# Reshaping a nanobody against an archaeal SH3 domain-containing protein

The target, an SH3 domain-containing protein from unclassified Candidatus Bathyarchaeota, possibly one domain of it: MKRQRYRVVKEHRASFPYAMLASEGDEVTVGREDPEMPGWYWCKDGRGIEMWVPSTHLAIDGKKGKFTQDYNSTELDAAVGETVQRLGESLGWIECLNGQWRYGWIPLPKLEHLD

The starting binder, a 120-residue nanobody: QVQLVETGGGLVQAGGSLRLSCAASGNTDSINVMGWFRQAPGKQRELVAAIFRSGFTIYADSVKGRFTISRDNTKGSVYLQMNSLKPEDTAVYYCAALIIDDDDDAYEYWGRGTQVTVSS

Backbone model:
């Protein structure tokens, strides 16, 4: 069974007014792990942008990280009742596309499966 | 106005590959997002893959690792390389483009579609 669609059951608003944009192979300095969200690390890129990055997207060696795939940290603002398409999942968050072609992450607890 | 023409569909056996092409013409420098959607009989249309002006790519979870979207900026063409095809990939595939103007108005452009049929 493919889980391709979700309904938003709790409002989500982005936690940051900015995003980290990275390509596979880009390097970051890996800092603290989120105590509430295991596997999410506070990272700093070469441009000075600081952001949470899931370990699913990094090869980590001590305080050094290298992206193993492209990463866009953008979170998707979403109202209760919206439908989104699942693009992937990392450590409790779902990559989504909404009906207006807007991309972003939403926490899984704010979503319910439609299929 | 933007016009989109798909080519490359057809019949292929499971495990096979196809390459879809989308030629865009008209005001193509204004495209913010371009990509591929598909619709199987009795199902809702779904995103397959898209590429943003920035070069950022997204994929439906069901096609990750098997499909690759790419863009030829010199020709204004977008391609979908489909490998390891499954019968569940059977659908009409549409090229689509989105323009978002300075007033945040969105304009969608769609091709007529190309049939992809994957036999078991």

Residues are numbered sequentially along each chain, without an antibody numbering scheme. All structures and binding outcomes here are computational predictions, and none has been measured experimentally.

The site lies mostly on strands. The target's Trp101 is surrounded by the binder's Val33, Phe37, Ala96, Leu98, Glu108 and Trp110, while its Leu87 and Tyr103 meet the binder's CDR2 loop. The nanobody framework adds polar bonds. Each round mutates the working design, the best so far, and is judged against it.

## Tryptophan in place of Tyr59

Tyr59, in CDR2, only grazes the target's Leu87. What does a larger ring do here?

By the model, binding is about as likely as before. Tryptophan also just brushes Leu87, so its extra surface apparently goes unused. Tyrosine stays.

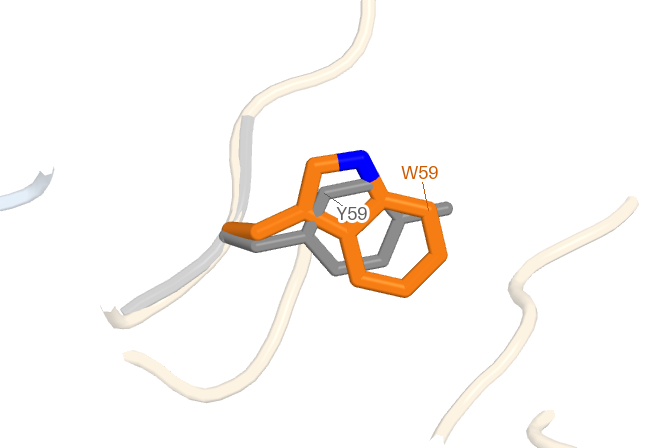
Tryptophan in place of Tyr59, with the old side chain gray and the new one orange; target residues, blue in these close-ups, are too distant to appear. The close-ups each come from a single predicted structure, whose polar contacts are dashed; some don't hold up in repeat predictions, and the text doesn't count them.

## Serine in place of Leu98

Leu98, in CDR3, rests against the target's Trp101. How does a small polar residue fare there?

The mutation is expected to hurt. Serine still touches Trp101, but the binder's Trp110 no longer does, and its Arg45 loses a backbone hydrogen bond to the target's Arg5. Leucine's nonpolar bulk probably steadies the surrounding fit.

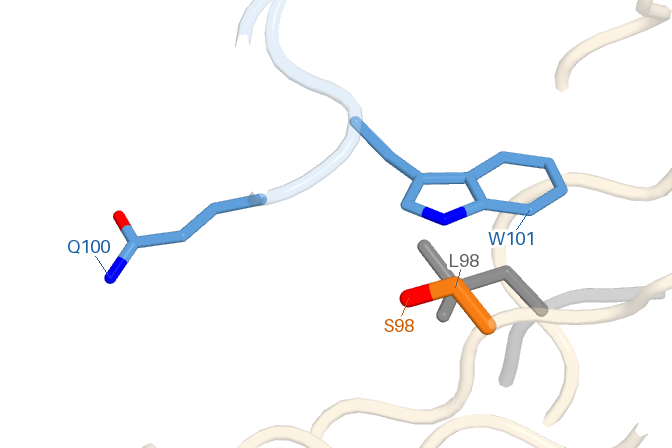
Serine in place of Leu98, beside the target's Gln100 and Trp101.

## Isoleucine in place of Phe56

Phe56 lies against the target's Asn72 and Tyr103. Is one hydrophobic side chain as good as another?

This variant is far less likely to bind, by the model, which finds no reliable placement for it. Branched isoleucine probably cannot reproduce the reach and flat face of the ring.

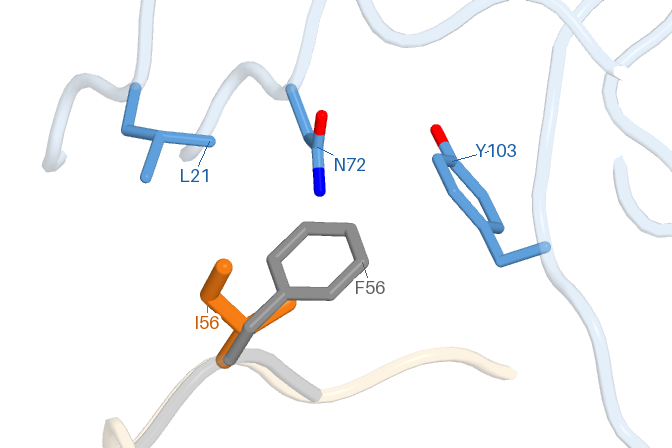
Isoleucine in place of Phe56, overlaid on the earlier pose near the target's Leu21, Asn72 and Tyr103.

## Serine in place of Arg53

Arg53, in CDR2, makes no lasting contact with the target. Does shortening it and removing its charge matter?

The mutation is expected to help, and it enters the working design. Serine makes no lasting contact either, so the contacts do not explain the gain.

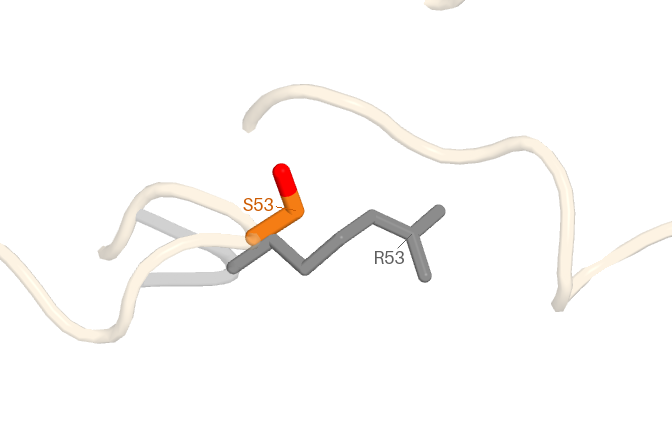
Serine in place of Arg53, with no target residue near enough to draw.

## Threonine in place of Ile58

Ile58 nestles among the target's Leu87, Leu97 and Tyr103. What happens with a smaller branched residue bearing a hydroxyl?

It is expected to hurt badly, and no dependable pose emerges. Threonine likely covers too little of this greasy patch and brings a polar group that is costly to bury.

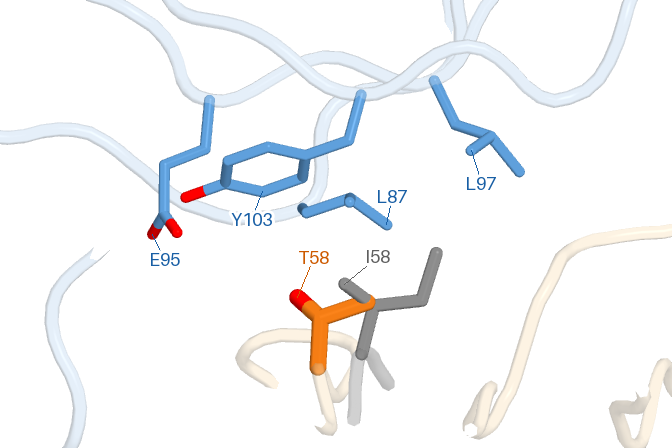
Threonine in place of Ile58, with the target's Leu87, Glu95, Leu97 and Tyr103.

## Valine in place of Phe52

Phe52 skims the target's Trp101 and Tyr103. How much rides on so light a touch?

Binding becomes much less likely, by the model. Valine has no steady contact, and the backbone bond from the binder's Arg45 to the target's Arg5 disappears. The ring may brace the interface more than its contacts suggest.

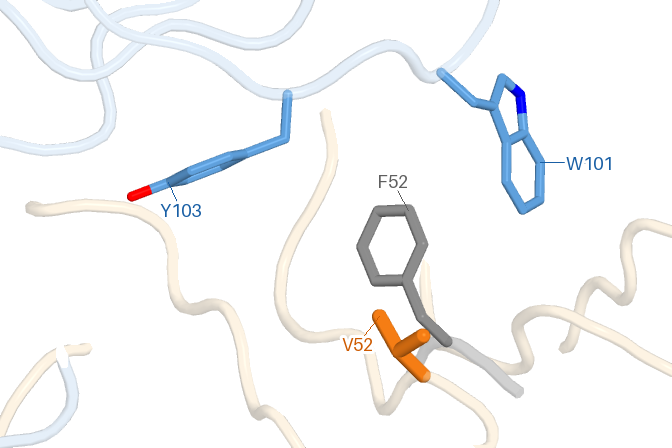
Valine in place of Phe52, near the target's Trp101 and Tyr103.

## Leucine in place of Tyr59

Tyr59 still sits at the fringe of the target's Leu87. What about a side chain with no ring?

The model makes this variant far less likely to bind and cannot place it with confidence. Since tryptophan is tolerated, an aromatic residue may support the nanobody's own structure here.

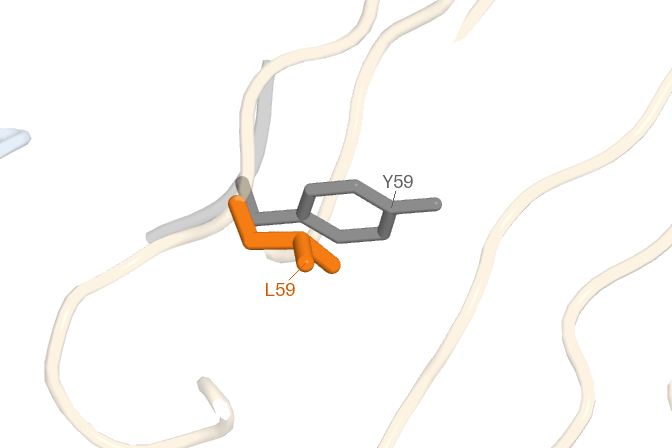
Leucine in place of Tyr59, with no target residue within drawing range.

## Tyrosine in place of Phe52, leucine in place of Phe56 and Glu108

Phe52 brushes the target's Trp101 and Tyr103, Phe56 contacts its Asn72 and Tyr103, and Glu108 touches and hydrogen-bonds to its Trp101. How do these mutations fare together?

They are expected to hurt severely, leaving the pose uncertain. Losing the ring at 56 or the hydrogen-bond acceptor at 108 could each contribute, but their effects cannot be separated.

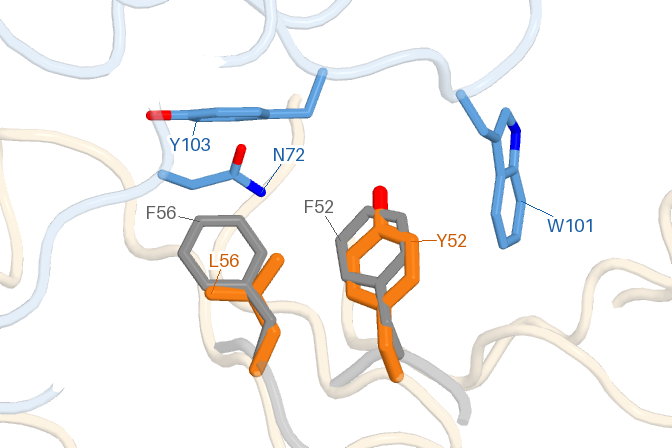
Tyrosine in place of Phe52 and leucine in place of Phe56, overlaid on the earlier pose by the target's Asn72, Trp101 and Tyr103.

## Glutamine in place of Phe56, methionine in place of Tyr59, aspartate in place of Leu98

The old residues meet the target at Asn72 and Tyr103, at the edge of Leu87, and at Trp101, respectively. What follows from replacing all three?

The modeled chance of binding drops sharply, with no trustworthy pose. Two rings vanish and a charge replaces nonpolar packing, and any of these could be responsible.

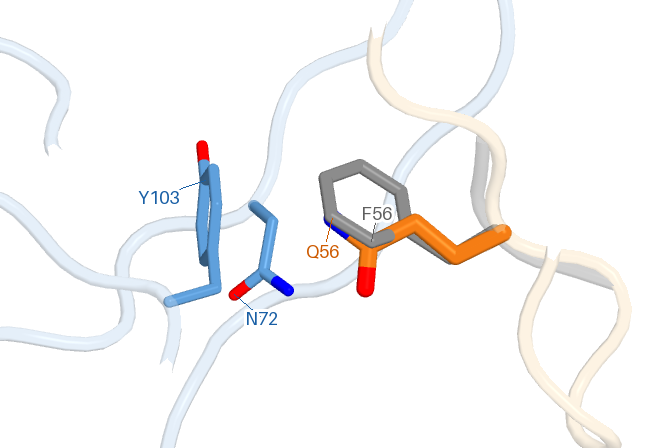
Glutamine in place of Phe56, with the target's Asn72 and Tyr103.

## Arginine in place of Ala106

Ala106, in CDR3, has no steady partner on the target. What does a long, positive side chain do?

By the model, this variant is more likely to bind, and it becomes the working design. Arg106 hydrogen-bonds to the backbone of the target's Gln100 and lies against its Arg102. These contacts apparently outweigh the repulsion between like charges.

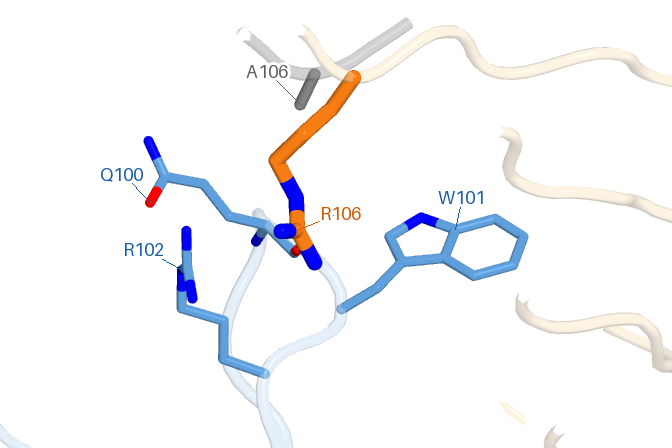
Arginine in place of Ala106, with the target's Gln100, Trp101 and Arg102.

## Isoleucine in place of Val33, glycine in place of Asp104, valine in place of Arg106

Val33 touches the target's Trp101, Asp104 has no steady contact, and Arg106 engages the target's Gln100 and Arg102. Where does this combination lead?

It is expected to hurt greatly. Ile33 still meets Trp101, but Val106 loses the Gln100 bond and only grazes Arg102. The binder's Glu108 leaves Trp101 and its Ile58 leaves Leu97, although its Phe56 gains the target's Asp70. CDR3 may have shifted, but no single mutation can be blamed.

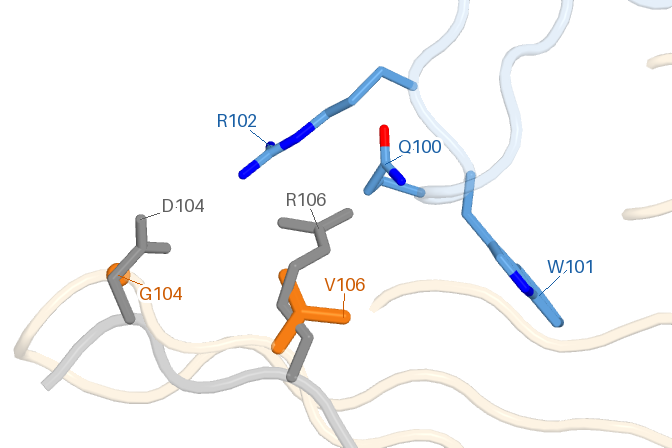
Valine in place of Arg106 and glycine in place of Asp104, near the target's Gln100, Trp101 and Arg102.

## Glycine in place of Glu108

Glu108 both leans on and hydrogen-bonds to the target's Trp101. What if its side chain goes?

The model rates binding as much less likely. Glycine makes neither contact, and a new salt bridge from the binder's Asp104 to the target's Arg102 does not compensate. Glutamate probably matters as a partner for the indole NH, and glycine may also loosen the loop.

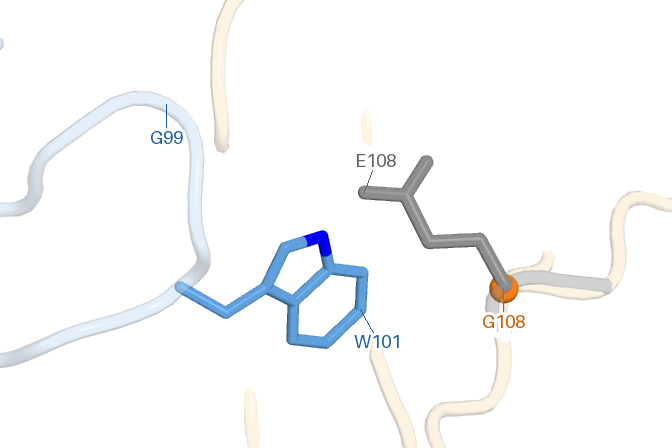
Glycine in place of Glu108, with the target's Gly99 and Trp101.

## Isoleucine in place of Thr28

Thr28, in CDR1, has no consistent target contact. Does making it hydrophobic change anything?

The predicted chance of binding hardly moves. Isoleucine finds no partner either, and threonine stays.

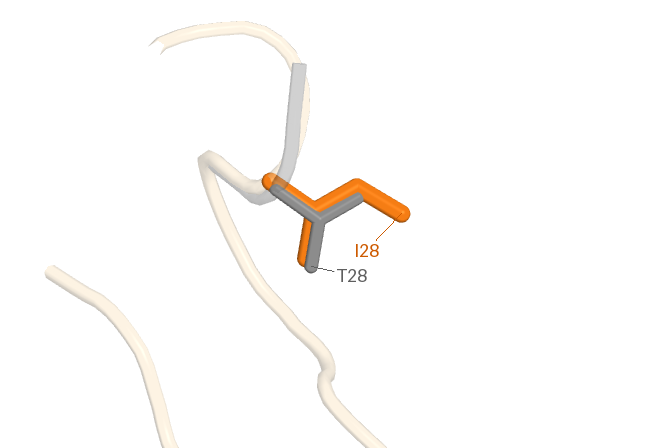
Isoleucine in place of Thr28, too far from the target for any of its residues to be drawn.

## Tryptophan in place of Ile58

Ile58 contacts the target's Leu87, Leu97 and Tyr103. How does this patch take a much larger residue?

A large loss in the likelihood of binding is predicted, and the model settles on no convincing pose. The indole is probably too bulky for the space.

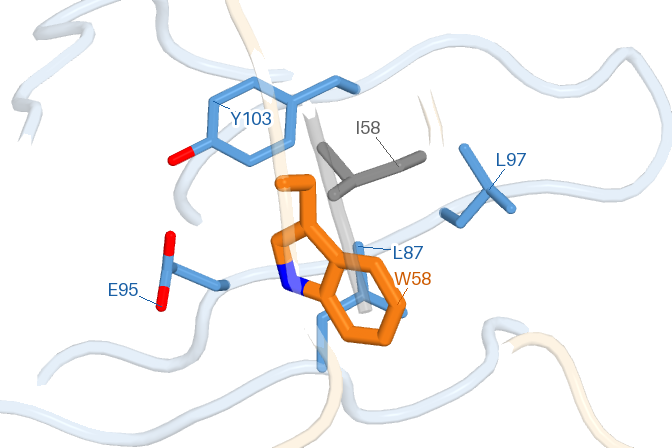
Tryptophan in place of Ile58, among the target's Leu87, Glu95, Leu97 and Tyr103.

## Serine in place of Asp29, isoleucine in place of Val33, lysine in place of Thr57

Asp29 has no steady contact, Val33 rests on the target's Trp101, and Thr57 skims its Asp70. What is their joint effect?

The set is expected to help, and all three join the working design. Contacts at these positions are much as before, while the binder's Phe56 gains the target's Leu21. Snugger packing or a more positive charge near Asp70 might contribute, but no mutation is tested alone, and Ile33 also appears in an earlier unfavorable set.

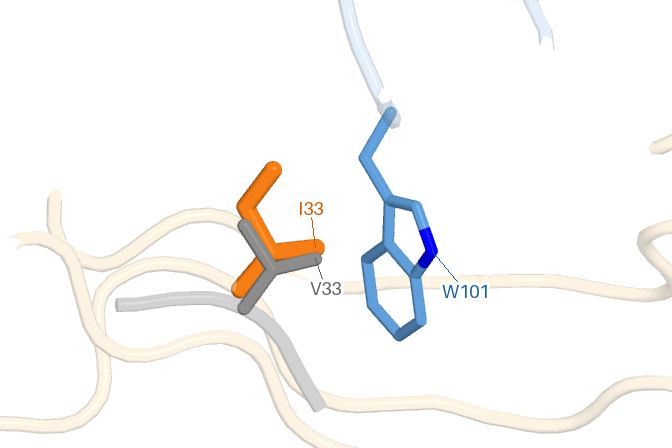
Isoleucine in place of Val33, against the target's Trp101.

## Methionine in place of Phe56

Phe56 now spans the target's Leu21, Asp70, Asn72 and Tyr103. How does a long, flexible side chain compare?

It is less likely to bind, by the model. Methionine keeps Asn72 and Tyr103 but loses Leu21 and Asp70. It may adapt better than isoleucine while still lacking the ring's breadth.

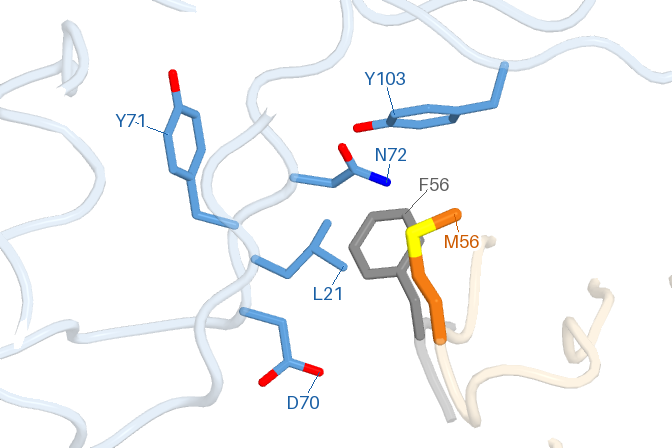
Methionine in place of Phe56, with the target's Leu21, Asp70, Tyr71, Asn72 and Tyr103.

## Threonine in place of Ile33, histidine in place of Phe52, proline in place of Tyr59

Ile33 meets the target's Trp101, Phe52 now presses on its Tyr103, and Tyr59 brushes its Leu87. What do these replacements bring?

Together they are expected to hurt considerably. Thr33 and Pro59 keep their contacts, but His52 has no steady partner. The binder's Phe56 trades the target's Leu21 for Tyr71, and its Lys57 gains a backbone hydrogen bond with the target's Asp70. CDR2 may be rearranging, though the cause is not isolated.

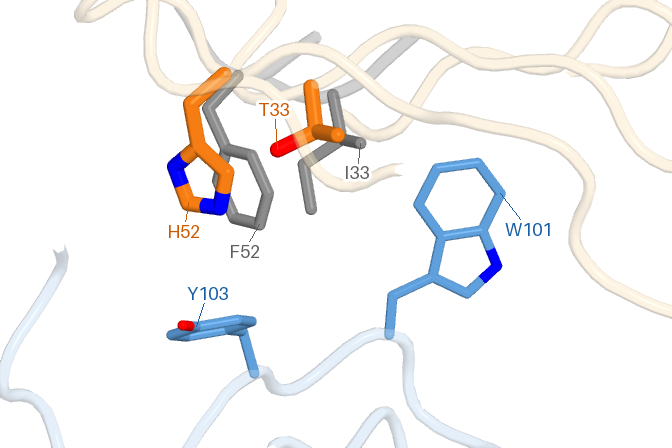
Threonine in place of Ile33 and histidine in place of Phe52, near the target's Trp101 and Tyr103.

## Phenylalanine in place of Ile58

In the working design, Ile58 touches the target's Leu87 and Tyr103. What does a ring smaller than tryptophan's do?

Binding is less likely, by the model. Phenylalanine adds contact with the target's Leu97, but the binder's Phe56 moves from the target's Leu21 to Tyr71. The extra bulk may displace its neighbor, so more contact need not mean a better fit.

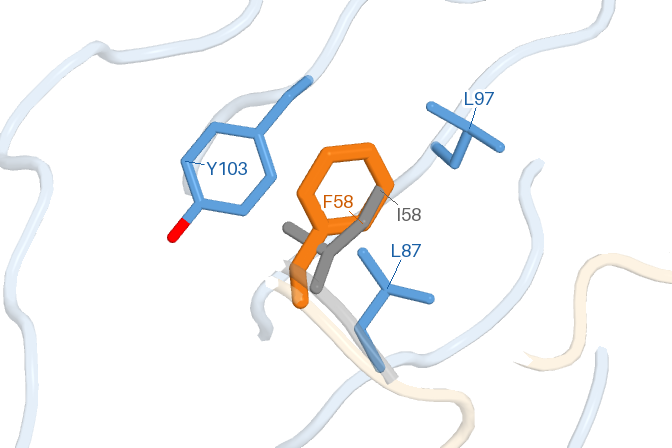
Phenylalanine in place of Ile58, with the target's Leu87, Leu97 and Tyr103.

## Histidine in place of Tyr59, phenylalanine in place of Ala97, proline in place of Leu98

Tyr59 grazes the target's Leu87, Ala97 grazes its Trp101, and Leu98 sits against that tryptophan. How does this trio fare?

The combination is expected to hurt substantially. These contacts persist, but the binder's Gln44, Phe56 and Asp61 lose their packing against the target's Arg5, Leu21 and Leu87, respectively. Proline and a bulky neighbor could distort the base of CDR3, although His59 may share the blame.

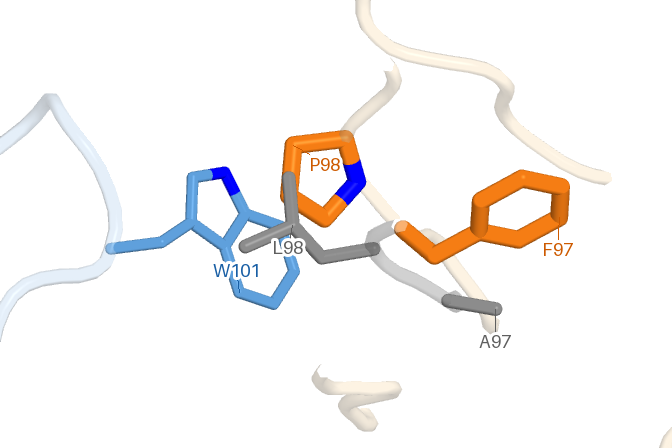
Proline in place of Leu98 and phenylalanine in place of Ala97, by the target's Trp101.

## The resulting design

The best design overall carries Ser29, Ile33, Ser53, Lys57 and Arg106: QVQLVETGGGLVQAGGSLRLSCAASGNTSSINIMGWFRQAPGKQRELVAAIFSSGFKIYADSVKGRFTISRDNTKGSVYLQMNSLKPEDTAVYYCAALIIDDDDDRYEYWGRGTQVTVSS

By the model, it is far more likely to bind than the starting nanobody, and its interface is predicted with confidence.

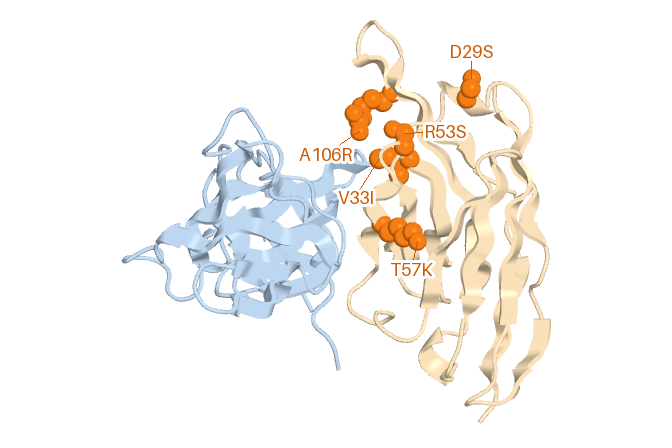
The whole final complex, with the target pale blue, the binder pale orange and side chains that differ from the start as orange spheres.

## What this target wants from a binder

The predictions favor enclosing the target's Trp101 in mostly nonpolar side chains, including Leu98, with Glu108 supplying a hydrogen bond. Nearby, they favor Arg106, which reaches the target's Gln100 backbone.

Around the target's Tyr103, they favor phenylalanine at binder positions 52 and 56 and the moderate hydrophobic bulk of isoleucine at 58. Position 59 appears to need a large aromatic ring despite its slight contact, and serine is preferred to arginine at 53.

The framework's polar contacts are never mutated, so their importance is untested: Gln44 and Arg45 bond to the target's Arg5, Leu47 to its Gln85, Asp61 to its Arg86, and Lys64 to its Leu87 and Glu95.

The predictions argue against removing the CDR2 rings, making position 58 polar or bulkier, and stripping back the side chains at 98 and 108.